# Reading a Protein Interface Through Its Mutants: A Minibinder on a MIP18 Family-Like Domain

## The target and its site

The target is a MIP18 family-like domain-containing protein from Lactobacillales, and the sequence below may be one domain of it. Proteins of this family are linked to the assembly of iron-sulfur clusters.

Target sequence: MNQHYNIQFHDQAIGREKEILDLLTKVIDPELGIDIVNMGLIYEVTLDEAGKCSVIMTLTTMGCPLVDYIVGDIKFALEHLPGVETVECQITFDPPWDLTKMSRYARIALGIPMNG

The site combines loops and helices. Glu31, Leu32, Thr60, Pro65, Leu66, Trp97, Gly111 and Ile112 lie in loops, while Tyr69, Leu99 and Leu110 lie in helices. Most of this surface is hydrophobic, with polar character at Glu31 and Thr60 and exposed backbone at several points.

The binder is a minibinder of 72 residues, built from helices.

Starting binder: PPPFFFPFPNLIIVLEAMSLPAQRRLLDRYNERADEYADRKGDPRGERMYEMFVEMAAIARAVLERREREQR

The predicted pose of the binder on its target:
Amino acid sequence: MNQHYNIQFHDQAIGREKEILDLLTKVIDPELGIDIVNMGLIYEVTLDEAGKCSVIMTLTTMGCPLVDYIVGDIKFALEHLPGVETVECQITFDPPWDLTKMSRYARIALGIPMNG
Amino acid sequence: PPPFFFPFPNLIIVLEAMSLPAQRRLLDRYNERADEYADRKGDPRGERMYEMFVEMAAIARAVLERREREQR
Repeated sequence: MNQHYNIQFHDQAIGREKEILDLLTKVIDPELGIDIVNMGLIYEVTLDEAGKCSVIMTLTTMGCPLVDYIVGDIKFALEHLPGVETVECQITFDPPWDLTKMSRYARIALGIPMNG
Repeated sequence: PPPFFFPFPNLIIVLEAMSLPAQRRLLDRYNERADEYADRKGDPRGERMYEMFVEMAAIARAVLERREREQR
């Protein structure tokens, strides 16, 4: 389970990984039409004691306008999770995204051979 | 960022790795999404979405046509 997505969970998010991931898989990357979890865009999720949920993630597209839409979808997906009062997203390109971050499901959905 | 030389570097990497049928379906999806935003009502966000999908379709088409020629 914890090896499927290589996402680091911190603080109150530990032990709630499946709940969080189930919600995040509803958020679709507009570039490739695959959810952001299977795309490998999520790097870290923290939920602190005050209910602040912090998501560290990357993007496959360039534009700031797309980041606003994706961030909005993430906030909408996570706002119903018990114990979450606020949701914040941090966009990073370190490490940069690459094909190896995609799950097996995503590679099959896009017709990407398993050996490359 | 300069959109004219590398606007979508990760897209090109994925397109090159995809099967040709999957790439054709993605191209069709981009054209459909562009059509959904073609009705500009002075909405700057909608206009940017239109431009984005038009650019992505152009890239996907160019890559697809090149790969189809190489398959022959």

Its helix 2 carries Asn10, Leu11, Val14 and Ala17 across the target, and Met18 and Ser19 follow in a loop. Tyr30 reaches over from helix 3. Helix 4 lines up Arg45, Arg48, Met49, Met52 and Met56.

Structures and outcomes alike are computed by a structure prediction model, and no experiment has confirmed any of them. Each mutant is built on the template, meaning the best design so far, and is compared with it. A mutant predicted to be better becomes the next template.

## Phenylalanine in place of Leu11, tryptophan in place of Tyr30

With these two mutations, the predicted affinity is lower than that of the template, here the starting design, which stays in place. In the template, binder Leu11 packs against target Glu31, and the side chain of Tyr30 hydrogen-bonds to the backbone of that same residue. In the mutant, neither new side chain settles into a position the model trusts. Both replacements are bulkier, so crowding around Glu31 is a plausible cause, but the pair cannot be separated.

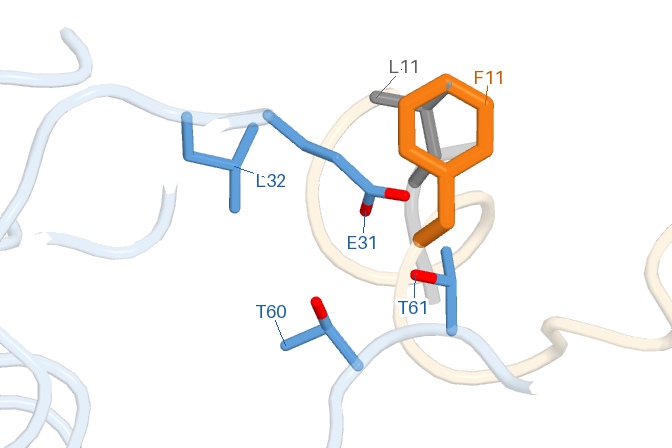
Phenylalanine in place of Leu11, with target residues Glu31, Leu32, Thr60 and Thr61; the old side chain is gray, the new one orange and the target blue. Throughout, dashed lines are the polar contacts of just the one model drawn; the description keeps to bonds found in a majority of the models.

## Lysine in place of Pro7, tyrosine in place of Phe8

The binder's predicted affinity for the target increases relative to the template, and this mutant becomes the new template. Both positions sit at the edge of the interface. Pro7 only grazes target Met62, and Lys7 makes an equally light touch on Thr61. Phe8 lies loosely near Glu31, while Tyr8 reaches lightly to both Glu31 and Thr61. Tyrosine's hydroxyl may suit these polar neighbors better than a plain ring does, though such faint contacts hardly account for the gain.

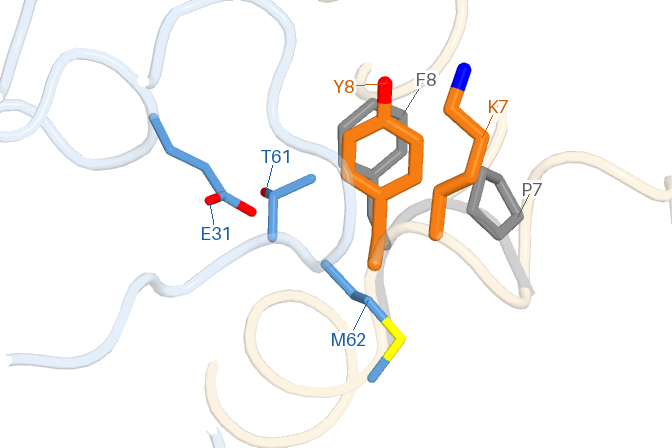
Tyrosine in place of Phe8 and lysine in place of Pro7, with target residues Glu31, Thr61 and Met62.

## Serine in place of Asn10, asparagine in place of Arg48

Binding is predicted to be on par with that of the template, which is kept. At position 10, in helix 2, serine still packs against target Thr60 and Trp97, and its side chain now hydrogen-bonds to the backbone of Thr60. At position 48, in helix 4, the shorter asparagine gives up arginine's packing on Pro65 for light touches on Leu66 and Tyr69. The gain at one end may offset the loss at the other.

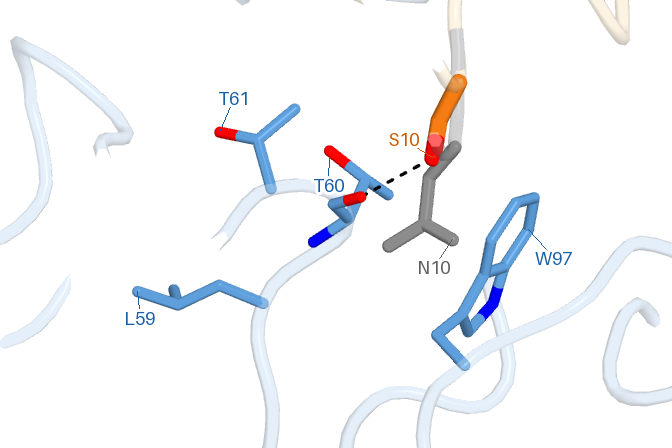
Serine in place of Asn10, with target residues Leu59, Thr60, Thr61 and Trp97.

## Phenylalanine in place of Tyr8, leucine in place of Asn10, methionine in place of Ala22

The modelled interface becomes weaker than the template's, so the template is unchanged. Yet contact grows: Phe8 packs on target Thr61, Leu10 adds Leu59 to Thr60 and Trp97, and Met22 packs on Leu110, which Ala22 only brushes. Elsewhere, Ser19 gains packing on Gly111 and Met49 on Pro65. More contact is evidently not enough here. Two of the three mutations remove polar groups near the threonines, which may be the cost, but the trio hides which one matters.

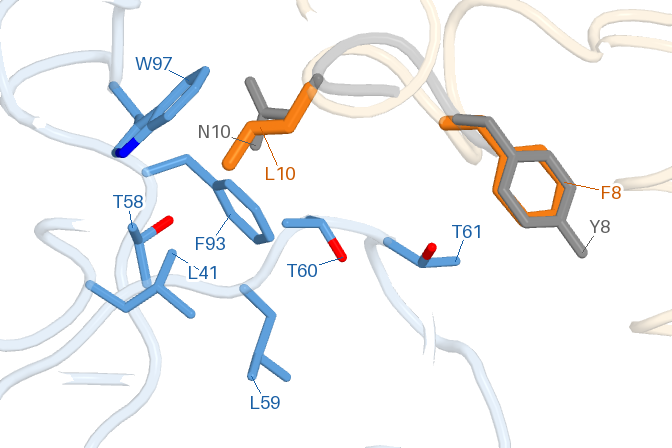
Leucine in place of Asn10 and phenylalanine in place of Tyr8, with target residues Leu41, Thr58, Leu59, Thr60, Thr61, Phe93 and Trp97.

## Proline in place of Ala17, serine in place of Ala22, phenylalanine in place of Tyr30

This mutant's predicted interaction loses strength against the template, which carries on. Ala17 packs on target Ile112 from helix 2, whereas Pro17 only skims Leu99, Gly111, Ile112 and Pro113. The backbone hydrogen bond between binder Ser19 and target Gly111 disappears. Phe30 keeps packing on Glu31 but has no hydroxyl, so the hydrogen bond to that residue's backbone goes too. Ser22 touches the target as lightly as Ala22, and Met52 gains Pro30. The two lost hydrogen bonds are the likeliest explanation, with no way to apportion the blame.

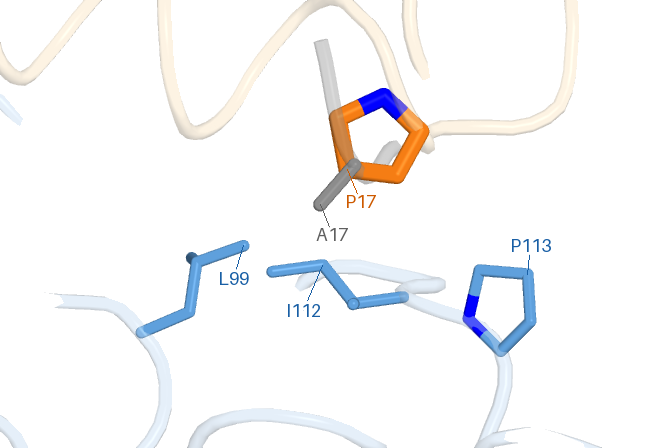
Proline in place of Ala17, with target residues Leu99, Ile112 and Pro113.

## Arginine in place of Lys7, isoleucine in place of Met18, lysine in place of Arg48

Predicted affinity diminishes versus the template, and the template remains. The side chains themselves lose little. Arg7 touches target Thr61 and Met62 lightly, Ile18 packs on Leu110 and adds Ile112, and Lys48 packs on Pro65 and Leu66. What vanishes is the backbone hydrogen bond from binder Ser19 to target Gly111. That loss probably contributes, although it cannot be pinned on any one of the three mutations.

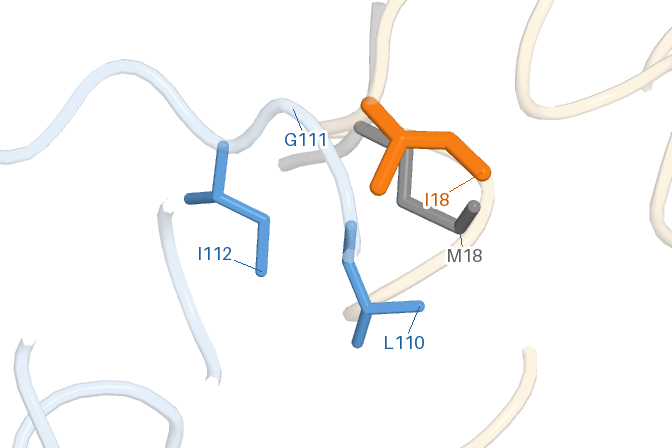
Isoleucine in place of Met18, with target residues Leu110, Gly111 and Ile112.

## Proline in place of Asn10

The binder is predicted to bind the target less well than the template does, so the template holds. This is a single mutation, so the effect belongs to position 10. Proline packs on the same target residues as asparagine, Thr60 and Trp97, and the contacts therefore do not explain the drop. Proline has no backbone NH to give to a helix and no polar side chain to offer Thr60; either lack could be responsible.

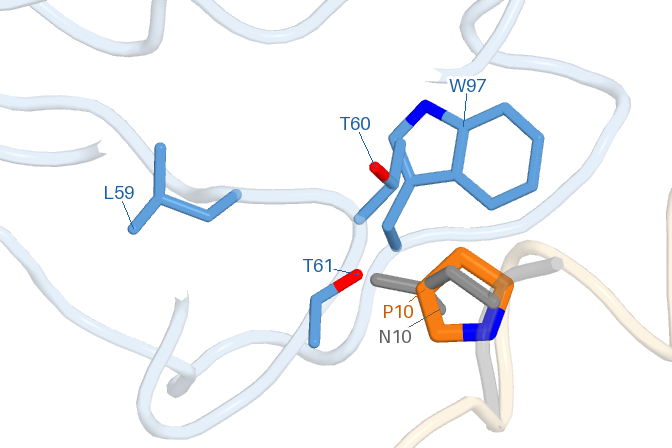
Proline in place of Asn10, with target residues Leu59, Thr60, Thr61 and Trp97.

## Alanine in place of Asn10, isoleucine in place of Arg29, aspartate in place of Met49

The computed interface is weaker than that of the template, which is retained. Ala10 still packs on target Thr60 and Trp97, and position 29 has no steady contact before or after. The visible change is in helix 4, where Met49 packs on Leu66 but Asp49 merely brushes Leu66 and Tyr69. A short, charged side chain is a poor partner for leucine, which may explain part of the loss; the missing amide at position 10 may add to it.

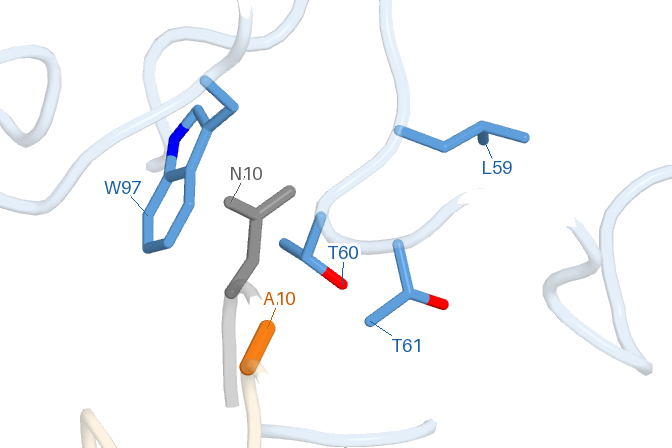
Alanine in place of Asn10, with target residues Leu59, Thr60, Thr61 and Trp97.

## Isoleucine in place of Arg48

The predicted interaction gains strength over the template, and this mutant becomes the new template. The mutation stands alone, so position 48 earns the credit. Arginine and isoleucine both pack on target Pro65, so the list of contacts does not change. The character of the contact does: a hydrophobic side chain plausibly suits proline better than a charged one.

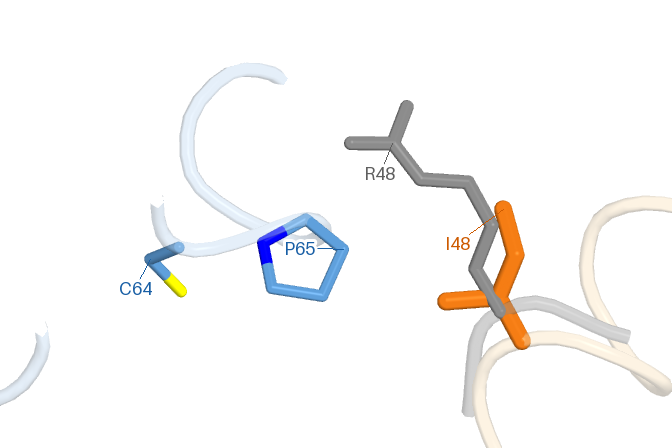
Isoleucine in place of Arg48, with target residues Cys64 and Pro65.

## Leucine in place of Asn10, tryptophan in place of Arg45

Affinity is predicted to fall below that of the template, which stays. In this template, the Asn10 side chain hydrogen-bonds to the backbone of target Thr60 as well as packing on Thr60 and Trp97. Leu10 keeps the packing but cannot make the bond. Trp45 still packs on Tyr69, as Arg45 does, while nearby Met49 loses its hold on Leu66. The lost hydrogen bond is a reasonable suspect, but the bulky tryptophan may share the blame.

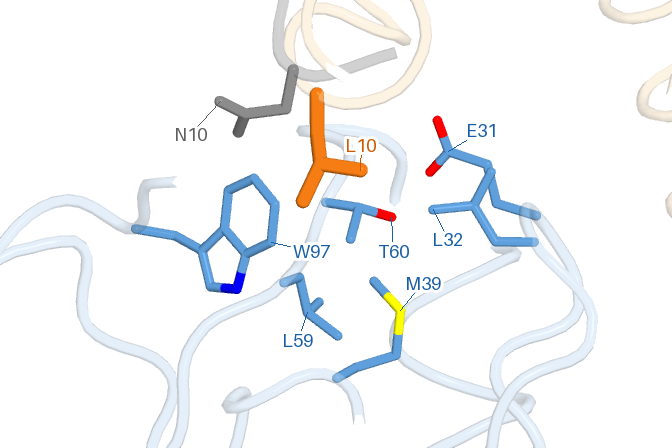
Leucine in place of Asn10, with target residues Glu31, Leu32, Met39, Leu59, Thr60 and Trp97.

## Lysine in place of Arg45

The binder's predicted affinity is maintained relative to the template, which is not replaced. Position 45 sits in helix 4 against target Tyr69, and lysine packs on that ring just as arginine does. The preserved packing is probably why so little changes.

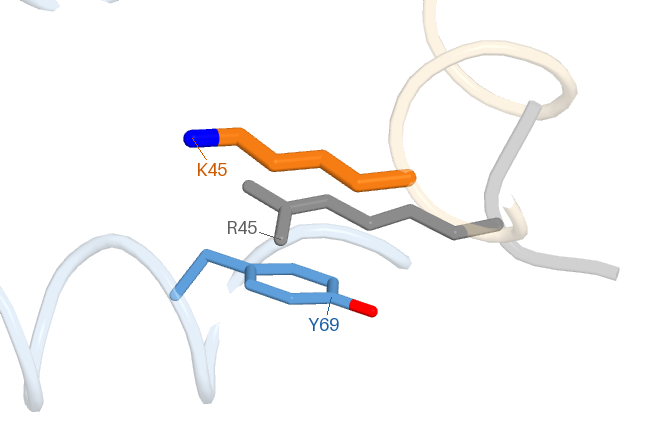
Lysine in place of Arg45, with target residue Tyr69.

## Glycine in place of Ile48, tyrosine in place of Phe53, phenylalanine in place of Met56

The predicted interface is neither stronger nor weaker than the template's, and the template stands. Gly48 has no side chain to pack on target Pro65, so that contact is gone. Tyr53 grazes Pro30 as Phe53 does, and Phe56 packs on Glu31 as Met56 does. Meanwhile Met49 gains packing on Tyr69 and Ser19 on Gly111. These gains may compensate for the bare spot at position 48.

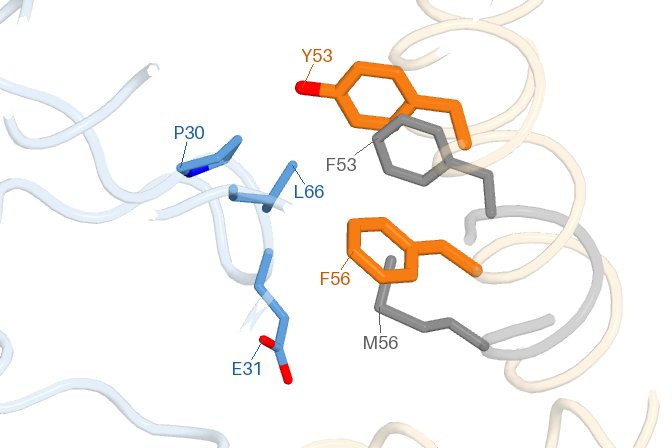
Phenylalanine in place of Met56 and tyrosine in place of Phe53, with target residues Pro30, Glu31 and Leu66.

## Glutamine in place of Leu26, arginine in place of Met49

The mutant is expected to hold the template's binding strength without adding to it, so the template is kept. Gln26, in helix 3, makes light touches on target Glu31, Leu32 and Leu110, where Leu26 touches only Leu32. Arg49 still packs on Leu66, and binder Leu11 picks up Leu32. Arginine is charged, but its long chain has a hydrophobic stretch that can lie against leucine, which may be why position 49 tolerates it.

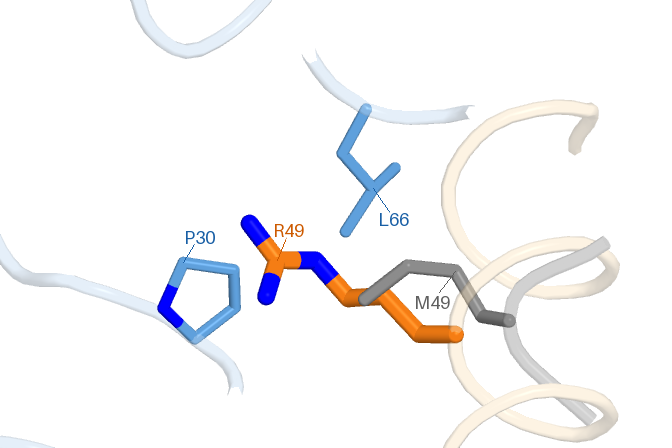
Arginine in place of Met49, with target residues Pro30 and Leu66.

## Serine in place of Ala22, threonine in place of Arg29, phenylalanine in place of Met52

Binding is predicted to be better than that of the template, and this mutant takes over as the template. Met52 packs only on target Leu66; Phe52 covers Pro30, Glu31, Pro65 and Leu66. Around it, Phe53 gains Pro30, Leu26 gains Leu32, and Ile48 shifts from Pro65 to Tyr69. Thr29 gives up a side-chain hydrogen bond to the backbone of Leu32, and Ser22 touches the target as lightly as Ala22. The broad aromatic surface at position 52 is the likely source of the gain, though the three mutations arrive together.

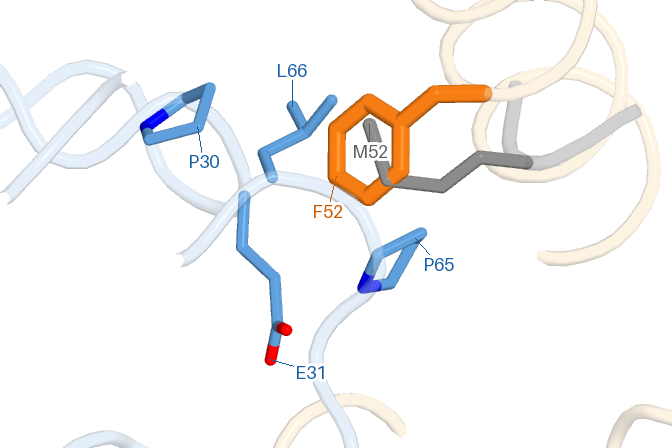
Phenylalanine in place of Met52, with target residues Pro30, Glu31, Pro65 and Leu66.

## Alanine in place of Arg45

The predicted interaction keeps the strength of the template, which remains in use. Even the small alanine packs on target Tyr69, and Met49 now packs there as well. With lysine also tolerated here, neither a long side chain nor a positive charge seems essential at position 45.

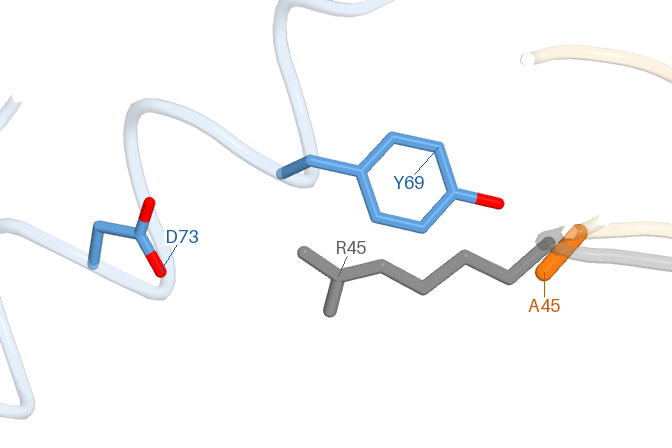
Alanine in place of Arg45, with target residues Tyr69 and Asp73.

## Alanine in place of Phe52

The predicted affinity decreases with the template as reference, and the template is kept. This single mutation isolates position 52. Alanine holds on to target Leu66 but loses Pro30, Glu31 and Pro65. Ile48 swings back from Tyr69 to Pro65, Met49 gains Tyr69 and Ser19 gains Gly111, yet these do not make up the difference. The loss of the large aromatic surface is the natural inference.

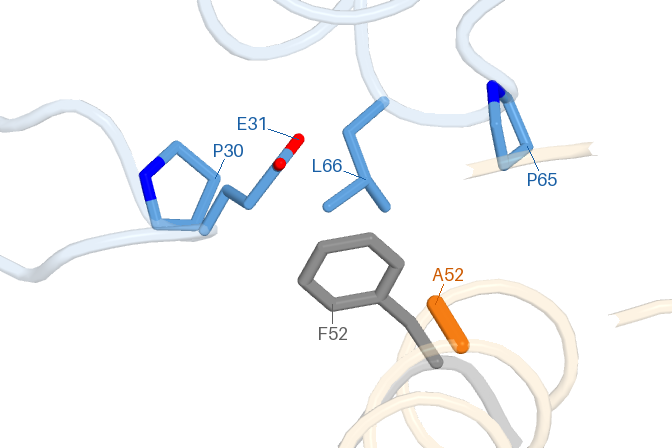
Alanine in place of Phe52, with target residues Pro30, Glu31, Pro65 and Leu66.

## Histidine in place of Tyr30, tyrosine in place of Phe53, phenylalanine in place of Met56

The interface is predicted to become far weaker than the template's, and the template stays. His30 keeps a side-chain hydrogen bond to the backbone of target Glu31 but loses the packing on that residue. Leu11 also lets go of Glu31, Phe52 loses Pro65, and Tyr53 only grazes Pro30. Phe56 packs on Glu31, and Met18, Ser19 and Ser22 gain contacts with Ile112, Gly111 and Leu110. The lost packing around Glu31 may matter most. The mutations at 53 and 56 were neutral alongside glycine at 48, which casts suspicion on histidine, but the template was different then.

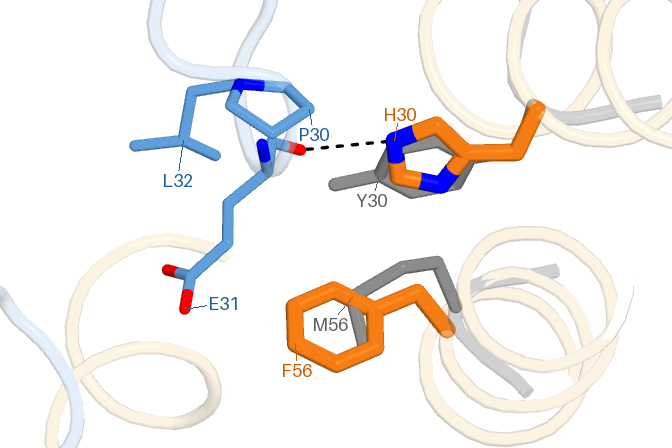
Histidine in place of Tyr30 and phenylalanine in place of Met56, with target residues Pro30, Glu31 and Leu32.

## The best design

The best design overall is the mutant with Ser22, Thr29 and Phe52, which also carries Lys7, Tyr8 and Ile48 from earlier templates. Its predicted affinity is far better than that of the starting design.

Final binder: PPPFFFKYPNLIIVLEAMSLPSQRRLLDTYNERADEYADRKGDPRGEIMYEFFVEMAAIARAVLERREREQR

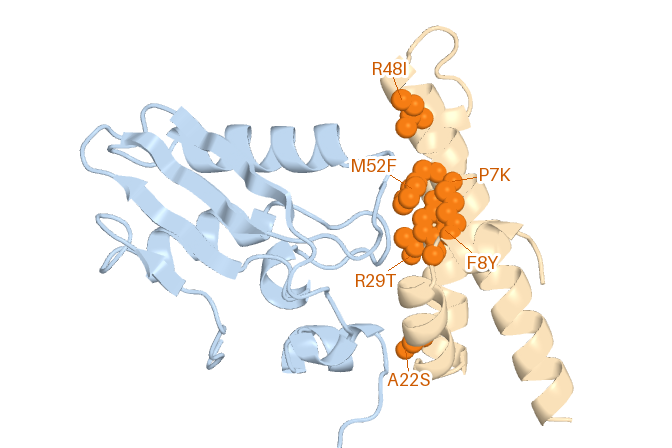
The whole final complex, with the target pale blue, the binder pale orange and the side chains that differ from the start shown as orange spheres.

## What this target wants from a binder

The predictions favor a hydrophobic helix 4 with an aromatic residue at its center. Phenylalanine at position 52 spans target Pro30, Glu31, Pro65 and Leu66, and cutting it back to alanine costs predicted affinity. At position 48, isoleucine is favored over arginine beside Pro65 and Tyr69, although glycine passes in one combination. Position 49 accepts methionine or arginine against Leu66; aspartate appears only in a weaker mutant.

At position 10, a small polar side chain suits Thr60 and Trp97. Asparagine serves well and serine is tolerated in combination. Proline alone is unfavorable, and leucine and alanine appear only in weaker combinations.

Tyrosine at position 30 both packs on Glu31 and hydrogen-bonds to its backbone. Every combination replacing it is predicted to be worse, though none tests it alone. The Ser19 backbone hydrogen bond to Gly111 also deserves protection, since both mutants that lose it are weaker.

Position 45 is forgiving: lysine and alanine each match arginine against Tyr69. At the edge, Lys7 and Tyr8 help as a pair, with their separate shares unknown.

The main things to avoid are proline within helix 2, a short acidic side chain facing Leu66, and added bulk or grease that displaces a hydrogen bond. More contact does not by itself mean stronger predicted binding.